Interviewer: The target is a thioesterase domain-containing protein from Bacillales: MELNKAKTSSTFIDYMGFTSTMTDKFELDLSLQQHLLQDDGTIHPGVFSTMIDISMGATISVETKSFATTINLNLSFFDLSPREHYQAETKILNQEGKYVTAEGMIFSQDGVLIAKGIGTFKATPIKKG

The starting design is a 65-residue minibinder: SEDLSNYQGAFTFEMKDKGIDYTLTLYMNEESIRVKLESEDGTRYFSGDEAIKIRDAMYDLMKAQ

Modelled complex:
């Protein structure tokens, strides 16, 4: 049995244009699309908010074998200038019971830090199916 | 067919086994999990302990990549 592709999807995720990358960790990618731009040519910060939330939730779900629900996110946006490609990744910082704290970062392809977030999630272990 | 409207999150896995293509979808909420397995030969659904075992195996497979 060969696993060729794993992803998370929804109508909203598909509209944003996110794609998942299967490596030794979950990574979320975005190639810039014109409908994500504001009138002044910058990217709407909600794009990066969504990207970080998805990256964190998926990472936590897989690492803790759970269903992760967002409790809060605190976000910093360092550069809203349009770039061609973005990648988000998550680091789990701490877990106390069902509560997981994580850090998410978005980088452009040339390695520039675009946005960073800290979030708390509830990791519900689904044991009964 | 199954009514999956009560599930929020989904992971989708595209796999090949013995030359046959499969799509496996995990549907979850805070209470439960369902698994849909699709191929050219039809669609199967799993729930309960089987669905949990499948989820854990797929999560382990992701981490092994």
């Amino acid at each position: 049995m060969e696993l060729n592709k794993a992803k998370t999807s929804s109508t909203f995720i598909d509209y944003m244009g996110f794609t998942s990358t299967m490596t030794d960790k979950f990574e979320l990618d975005l190639s810039l699309q014109q409908h994500l731009l504001q009138d002044d040519g910058t990217i709407h910060p909600g794009v990066f908010s969504t990207m970080i939330d998805i990256s964190m939730g998926a990472t936590i779900s897989v690492e803790t074998k759970s269903f992760a629900t967002t409790i809060n996110l605190n976000l910093s946006f360092f550069d809203l200038s349009p770039r061609e490609h973005y990648q988000a990744e998550t680091k789990i910082l701490n877990q106390e019971g069902k509560y997981v704290t994580a850090e998410g970062m978005i980088f452009s392809q040339d390695g520039v830090l675009i946005a960073k977030g800290i979030g708390t999630f509830k990791a519900t272990p689904i044991k009964k199916g | 067919s199954e009514d999956l409207s009560n599930y929020q999150g989904a992971f989708t896995f595209e796999m090949k086994d013995k030359g046959i293509d499969y799509t496996l979808t995990l549907y979850m909420n805070e209470e439960s999990i369902r698994v849909k397995l699709e191929s050219e030969d039809g669609t199967r659904y799993f729930s309960g302990d089987e669905a949990i075992k499948i989820r854990d195996a797929m999560y382990d497979l992701m981490k092994a990549q």

Where do they meet?

Designer: The binder's first strand pairs with the target's N-terminal strand. Its helix lies against target Met22, Val62 and Lys65 and reaches the target's tail, Ile126 to Gly129. All structures and binding changes here are computed, not measured.

Interviewer: The starting design is our template, meaning the best so far. Does Tyr59Arg leave its affinity intact?

Designer: No, predicted affinity drops sharply. Tyr59, on the helix, rests against target Ser61, Val62 and Lys65. Arginine yields no reliable pose, perhaps because it trades the ring for a positive charge beside a lysine.

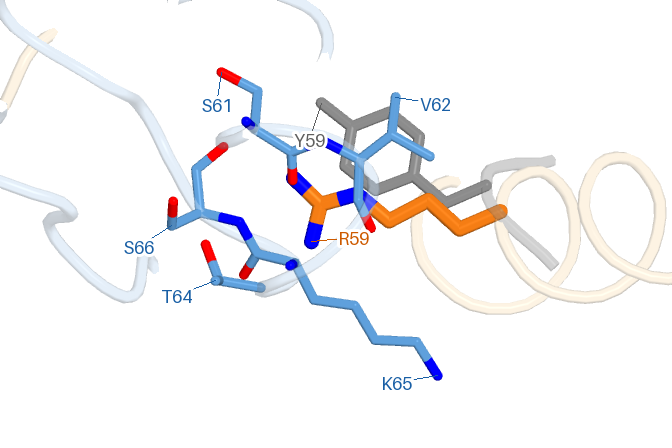
Tyr59Arg overlaid on the template's pose, with the old side chain gray, the new one orange and target residues, including Ser61, Val62 and Lys65, blue. Each close-up shows one of several predicted models, with close polar atoms joined by dashes; the text goes by what most predictions agree on, which may be fewer bonds.

Interviewer: How does Gly9Ala alter the interaction?

Designer: The predicted interaction is greatly enhanced. This first-strand position goes from no steady contact to grazing target Ser9, while the salt bridge to target Lys65 shifts from binder Asp60 to Asp56. Alanine, being less flexible, may steady the pairing strand. It joins the template.

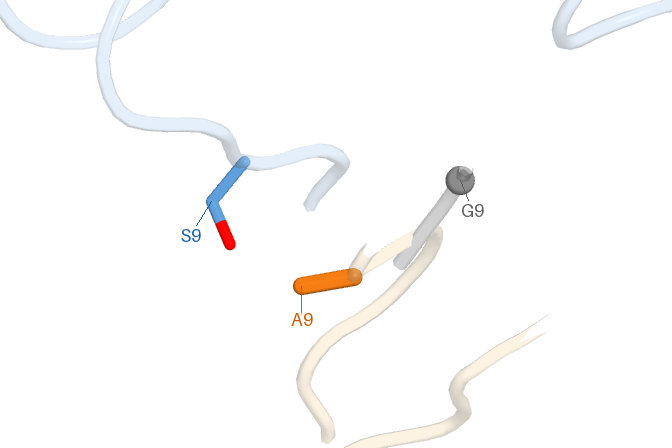
Gly9Ala beside target Ser9, with the old binder overlaid on the new pose.

Interviewer: Does Val35Ile/Met62Ala hurt binding?

Designer: No, it is predicted to help. On the helix, alanine keeps methionine's contact with target Met22 but loses target Ala6 and Val62, and binder Phe13 now reaches that Met22 too. Third-strand position 35 has no steady target contact either way. Neither replacement can be credited alone, and both carry forward.

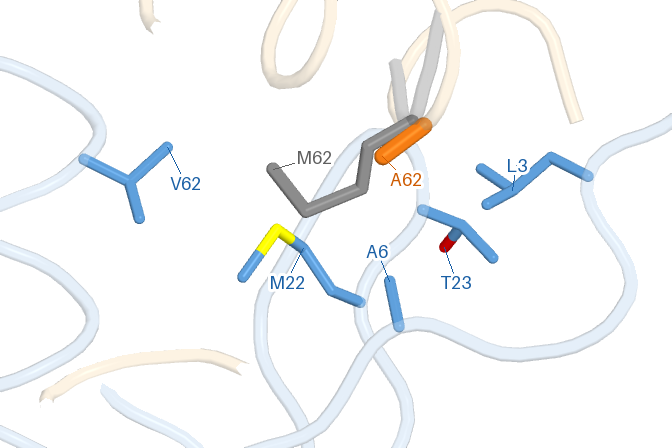
Met62Ala near target Ala6, Met22 and Val62.

Interviewer: Does Ile33Val/Leu61Trp/Ala62Tyr leave affinity intact?

Designer: No, computed affinity falls steeply. The original residues touch target Ile126, Leu3 and Met22, respectively, and the variant cannot be placed confidently. Two large rings may crowd the helix's end, though the valine could also contribute.

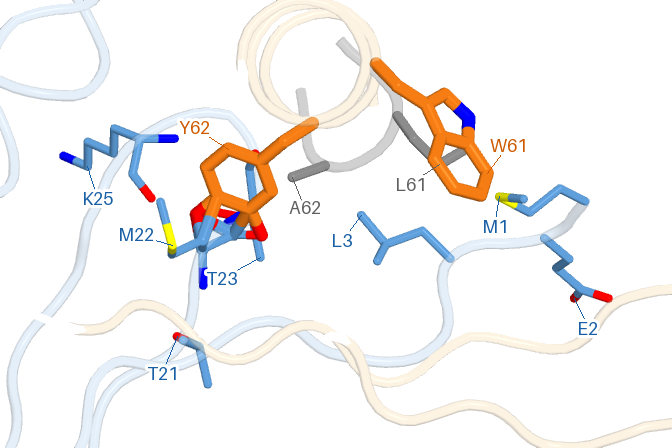
Leu61Trp and Ala62Tyr near target Leu3 and Met22.

Interviewer: What does Gly48Asp do to the interaction?

Designer: It is greatly diminished in the prediction. Gly48, in a binder loop, brushes target Gly129, and aspartate leaves no dependable pose. The loop may need backbone angles that suit glycine, or may not tolerate a charge.

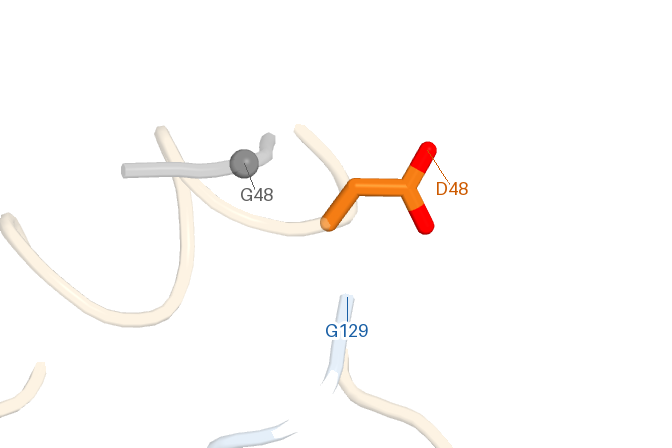
Gly48Asp beside target Gly129.

Interviewer: Does Glu30Val/Ile52Trp/Asp56Ile hurt binding?

Designer: Yes, predicted binding suffers badly, with no trustworthy pose. In the template, loop residue Glu30 touches target Phe67, while on the helix Ile52 meets the target's tail and Asp56 pairs with target Lys65. Isoleucine cannot keep that salt bridge, but this trial doesn't separate the three effects.

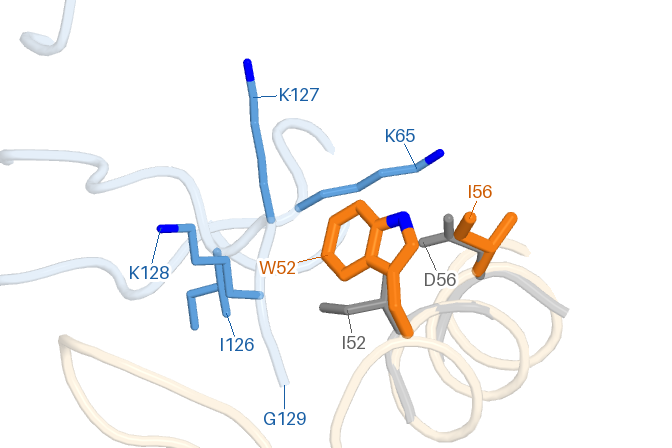
Ile52Trp and Asp56Ile overlaid on the template's pose, near target Lys65 and Ile126 to Gly129.

Interviewer: Is affinity preserved with Ile52Glu?

Designer: No, modelled affinity drops sharply. Isoleucine contacts the target from Ile126 through Gly129, whereas glutamate keeps only Lys128. Binder Arg55 also loses its hydrogen bond to the backbone of target Ile126. Despite its lysines, the tail seems to favor snug nonpolar packing here.

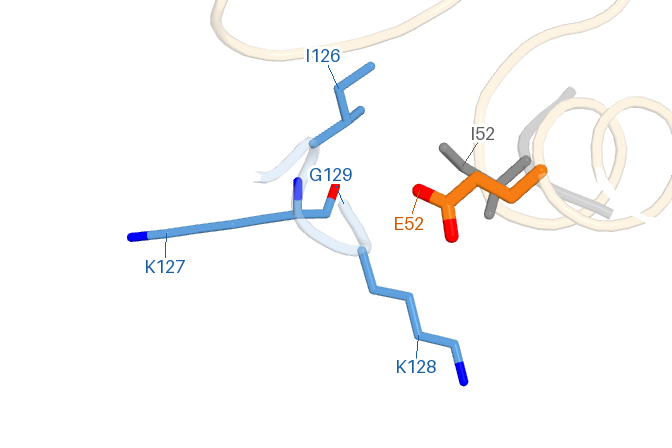
Ile52Glu beside target Ile126 to Gly129.

Interviewer: How does Asp17Lys/Glu30Arg/Ile33Gln change the interaction?

Designer: The computed interaction is much weaker. These positions still touch target Met1, Phe67 and Ile126, respectively, but first-strand position 17 loses its hydrogen bond to the Met1 backbone, and binder Ile52 loses target Ile126. Either loss could matter.

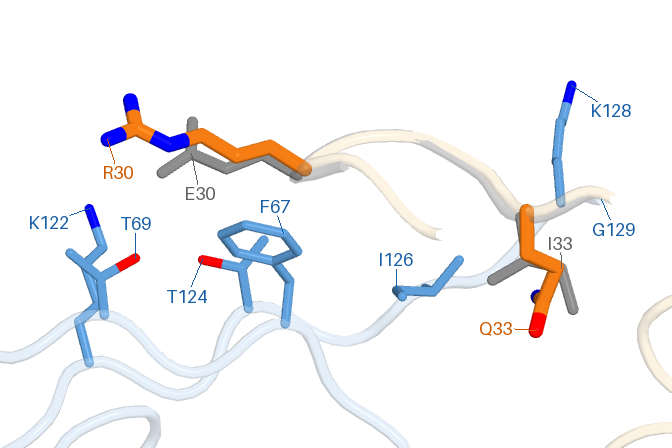
Glu30Arg and Ile33Gln near target Phe67 and Ile126.

Interviewer: Does Ile52Trp alone hurt binding?

Designer: Yes, it is predicted to hurt severely. Isoleucine's packing along the target's tail gives way to an uncertain pose, probably because tryptophan is too bulky. That could suffice to explain the earlier triple replacement containing it, without clearing the other two.

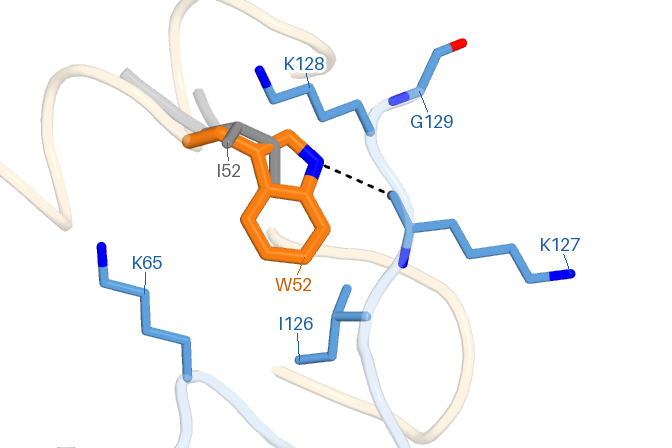
Ile52Trp near target Lys65 and Ile126 to Gly129.

Interviewer: Does Asn29Ile/Arg55Tyr leave affinity intact?

Designer: No, expected affinity is far lower, and no convincing pose emerges. Second-strand Asn29 only skims target Phe67 and Ile126, but helix residue Arg55 hydrogen-bonds to the backbones of target Lys65 and Ile126. Tyrosine probably cannot bridge them, though its effect isn't isolated.

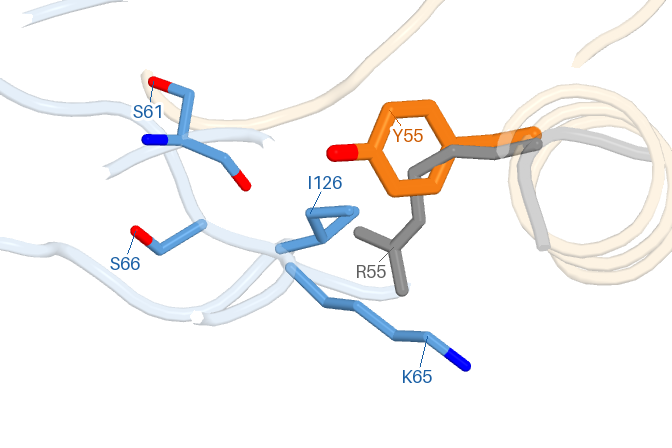
Arg55Tyr near target Lys65, Ser66 and Ile126.

Interviewer: State how Met15Ala/Gly48Asp/Ile52Glu alters the interaction.

Designer: The predicted interaction is greatly diminished, with no settled pose. First-strand Met15 lies against target Met1 and Leu3, which alanine might not reach. But the other two replacements are each damaging alone, so the alanine's cost is unknown.

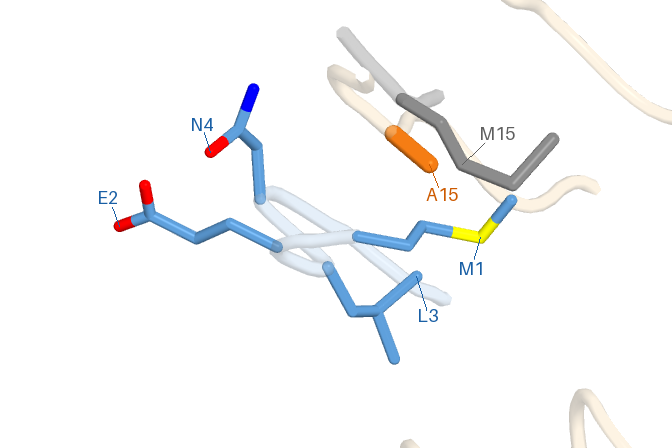
Met15Ala near target Met1 and Leu3.

Interviewer: Does Ala62Gly hurt binding?

Designer: Yes, modelled binding is far weaker. Alanine sits against target Met22, whereas glycine only grazes it and its surroundings. Binder Lys63 trades contact with target Asp24 for a backbone hydrogen bond with target Thr23. Losing the methyl group may loosen both the packing and the helix.

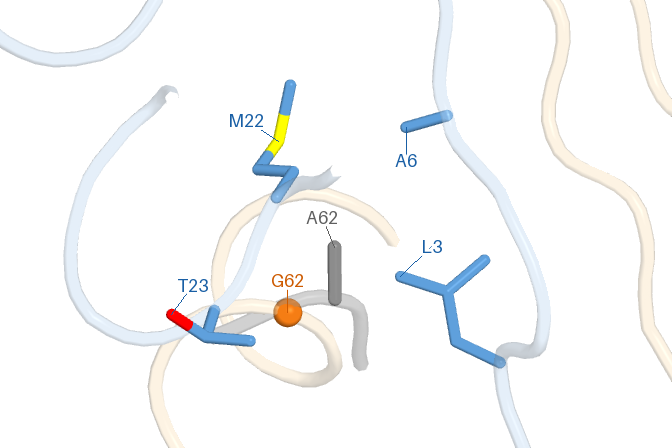
Ala62Gly near target Leu3, Met22 and Thr23.

Interviewer: Is affinity unchanged by Ala10Met/Thr25Ile/Ile54Val?

Designer: No, predicted affinity actually increases. First-strand Ala10 has a backbone hydrogen bond to target Thr8; methionine instead pairs with the backbone of target Ser9 and leans on target Phe67. Second-strand position 25 gains a faint touch on that serine, and helix position 54 still lacks steady target contact. Methionine against an aromatic ring plausibly helps, but its share isn't isolated. All three enter the template.

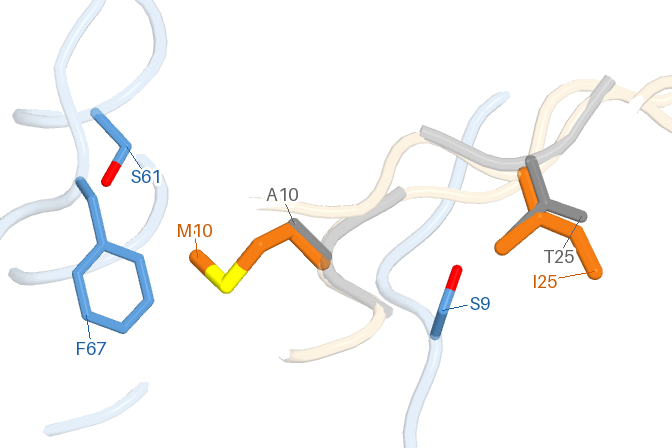
Ala10Met and Thr25Ile near target Ser9, Ser61 and Phe67.

Interviewer: How does Tyr59His alter the interaction?

Designer: It is predicted to weaken greatly. Histidine keeps target Val62 but loses target Lys65, and binder Met10 comes off target Phe67. The smaller, more polar ring apparently covers this patch less well.

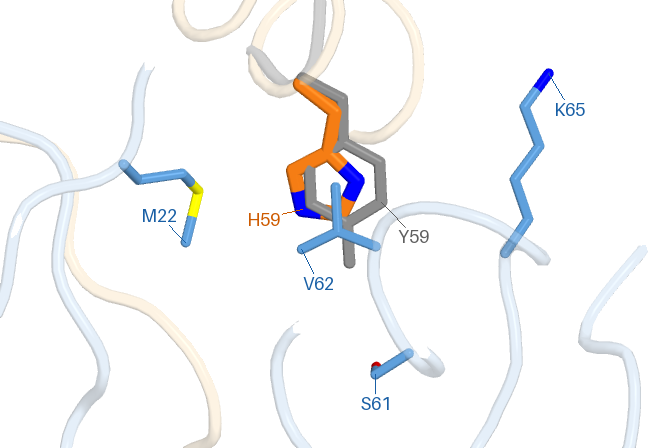
Tyr59His near target Val62 and Lys65.

Interviewer: Does Tyr59Asp hurt binding?

Designer: Yes, computed binding suffers heavily, and the binder has no reliable placement. Aspartate might attract target Lys65, but it lacks the broad surface tyrosine lays across that residue and target Val62. With arginine and histidine also faring poorly, tyrosine's shape seems more important than charge.

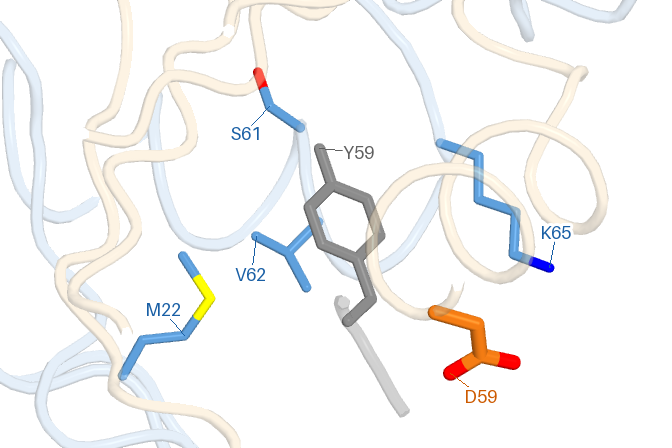
Tyr59Asp overlaid on the template's pose, near target Val62 and Lys65.

Interviewer: Does Ile52Phe leave affinity intact?

Designer: No, predicted affinity falls a long way. Phenylalanine retains target Ile126 through Lys128 but loses Gly129. Binder Gln8 also loses target Phe67, and binder Arg55 its hydrogen bond to target Lys65. Hydrophobicity alone seems insufficient without isoleucine's compact shape.

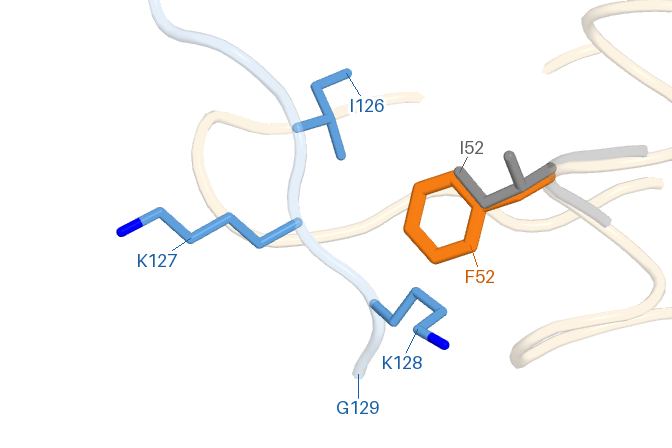
Ile52Phe beside target Ile126 to Gly129.

Interviewer: What does Arg34Gln do to the interaction?

Designer: The modelled interaction is diminished. Third-strand Arg34 lightly touches target Gly129, while glutamine makes no steady contact, and binder Tyr59 loses target Lys65. The contacts don't explain how that distant change arises.

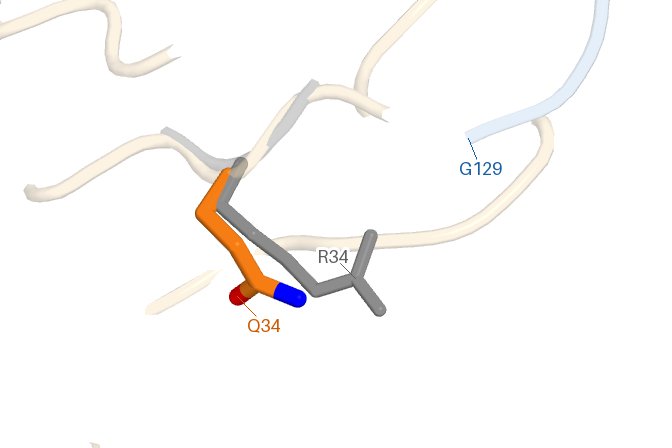
Arg34Gln near target Gly129.

Interviewer: Which design ranks best overall?

Designer: The one carrying Gly9Ala/Ala10Met/Thr25Ile/Val35Ile/Ile54Val/Met62Ala. It has a confidently modelled interface and is predicted to bind far better than the start.

Its sequence is: SEDLSNYQAMFTFEMKDKGIDYTLILYMNEESIRIKLESEDGTRYFSGDEAIKVRDAMYDLAKAQ

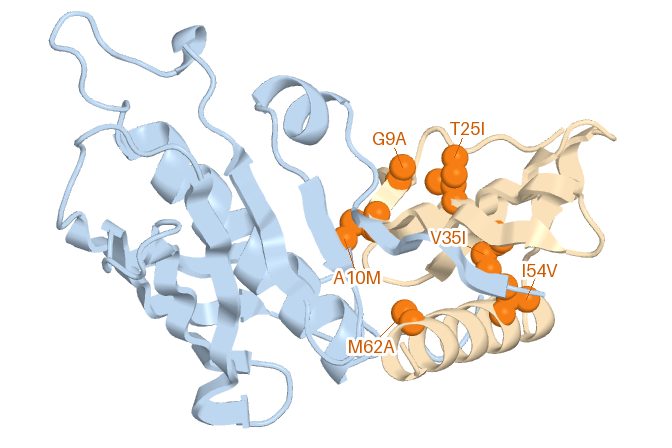
The final complex, with the target pale blue, the binder pale orange and side chains that differ from the start as orange spheres.

Interviewer: What does this target want from a binder?

Designer: The predictions favor a strand paired with the target's N-terminal strand, with binder Phe11, Phe13 and Met15 supplying nonpolar packing. On that strand they prefer alanine to glycine at position 9 and, as part of a group, methionine at 10 against target Phe67.

On the binder's helix, they favor compact, nonpolar Ile52 against the target's tail and Tyr59 across target Val62 and Lys65. Binder Arg55 adds hydrogen bonds to the target's backbone and Asp56 a salt bridge, though neither is varied alone. Binder position 62 does well with a small side chain, alanine.

They disfavor aromatic rings or glutamate at binder position 52, arginine, histidine or aspartate at 59, glycine at 62, aspartate in place of Gly48 and, less strongly, glutamine in place of Arg34.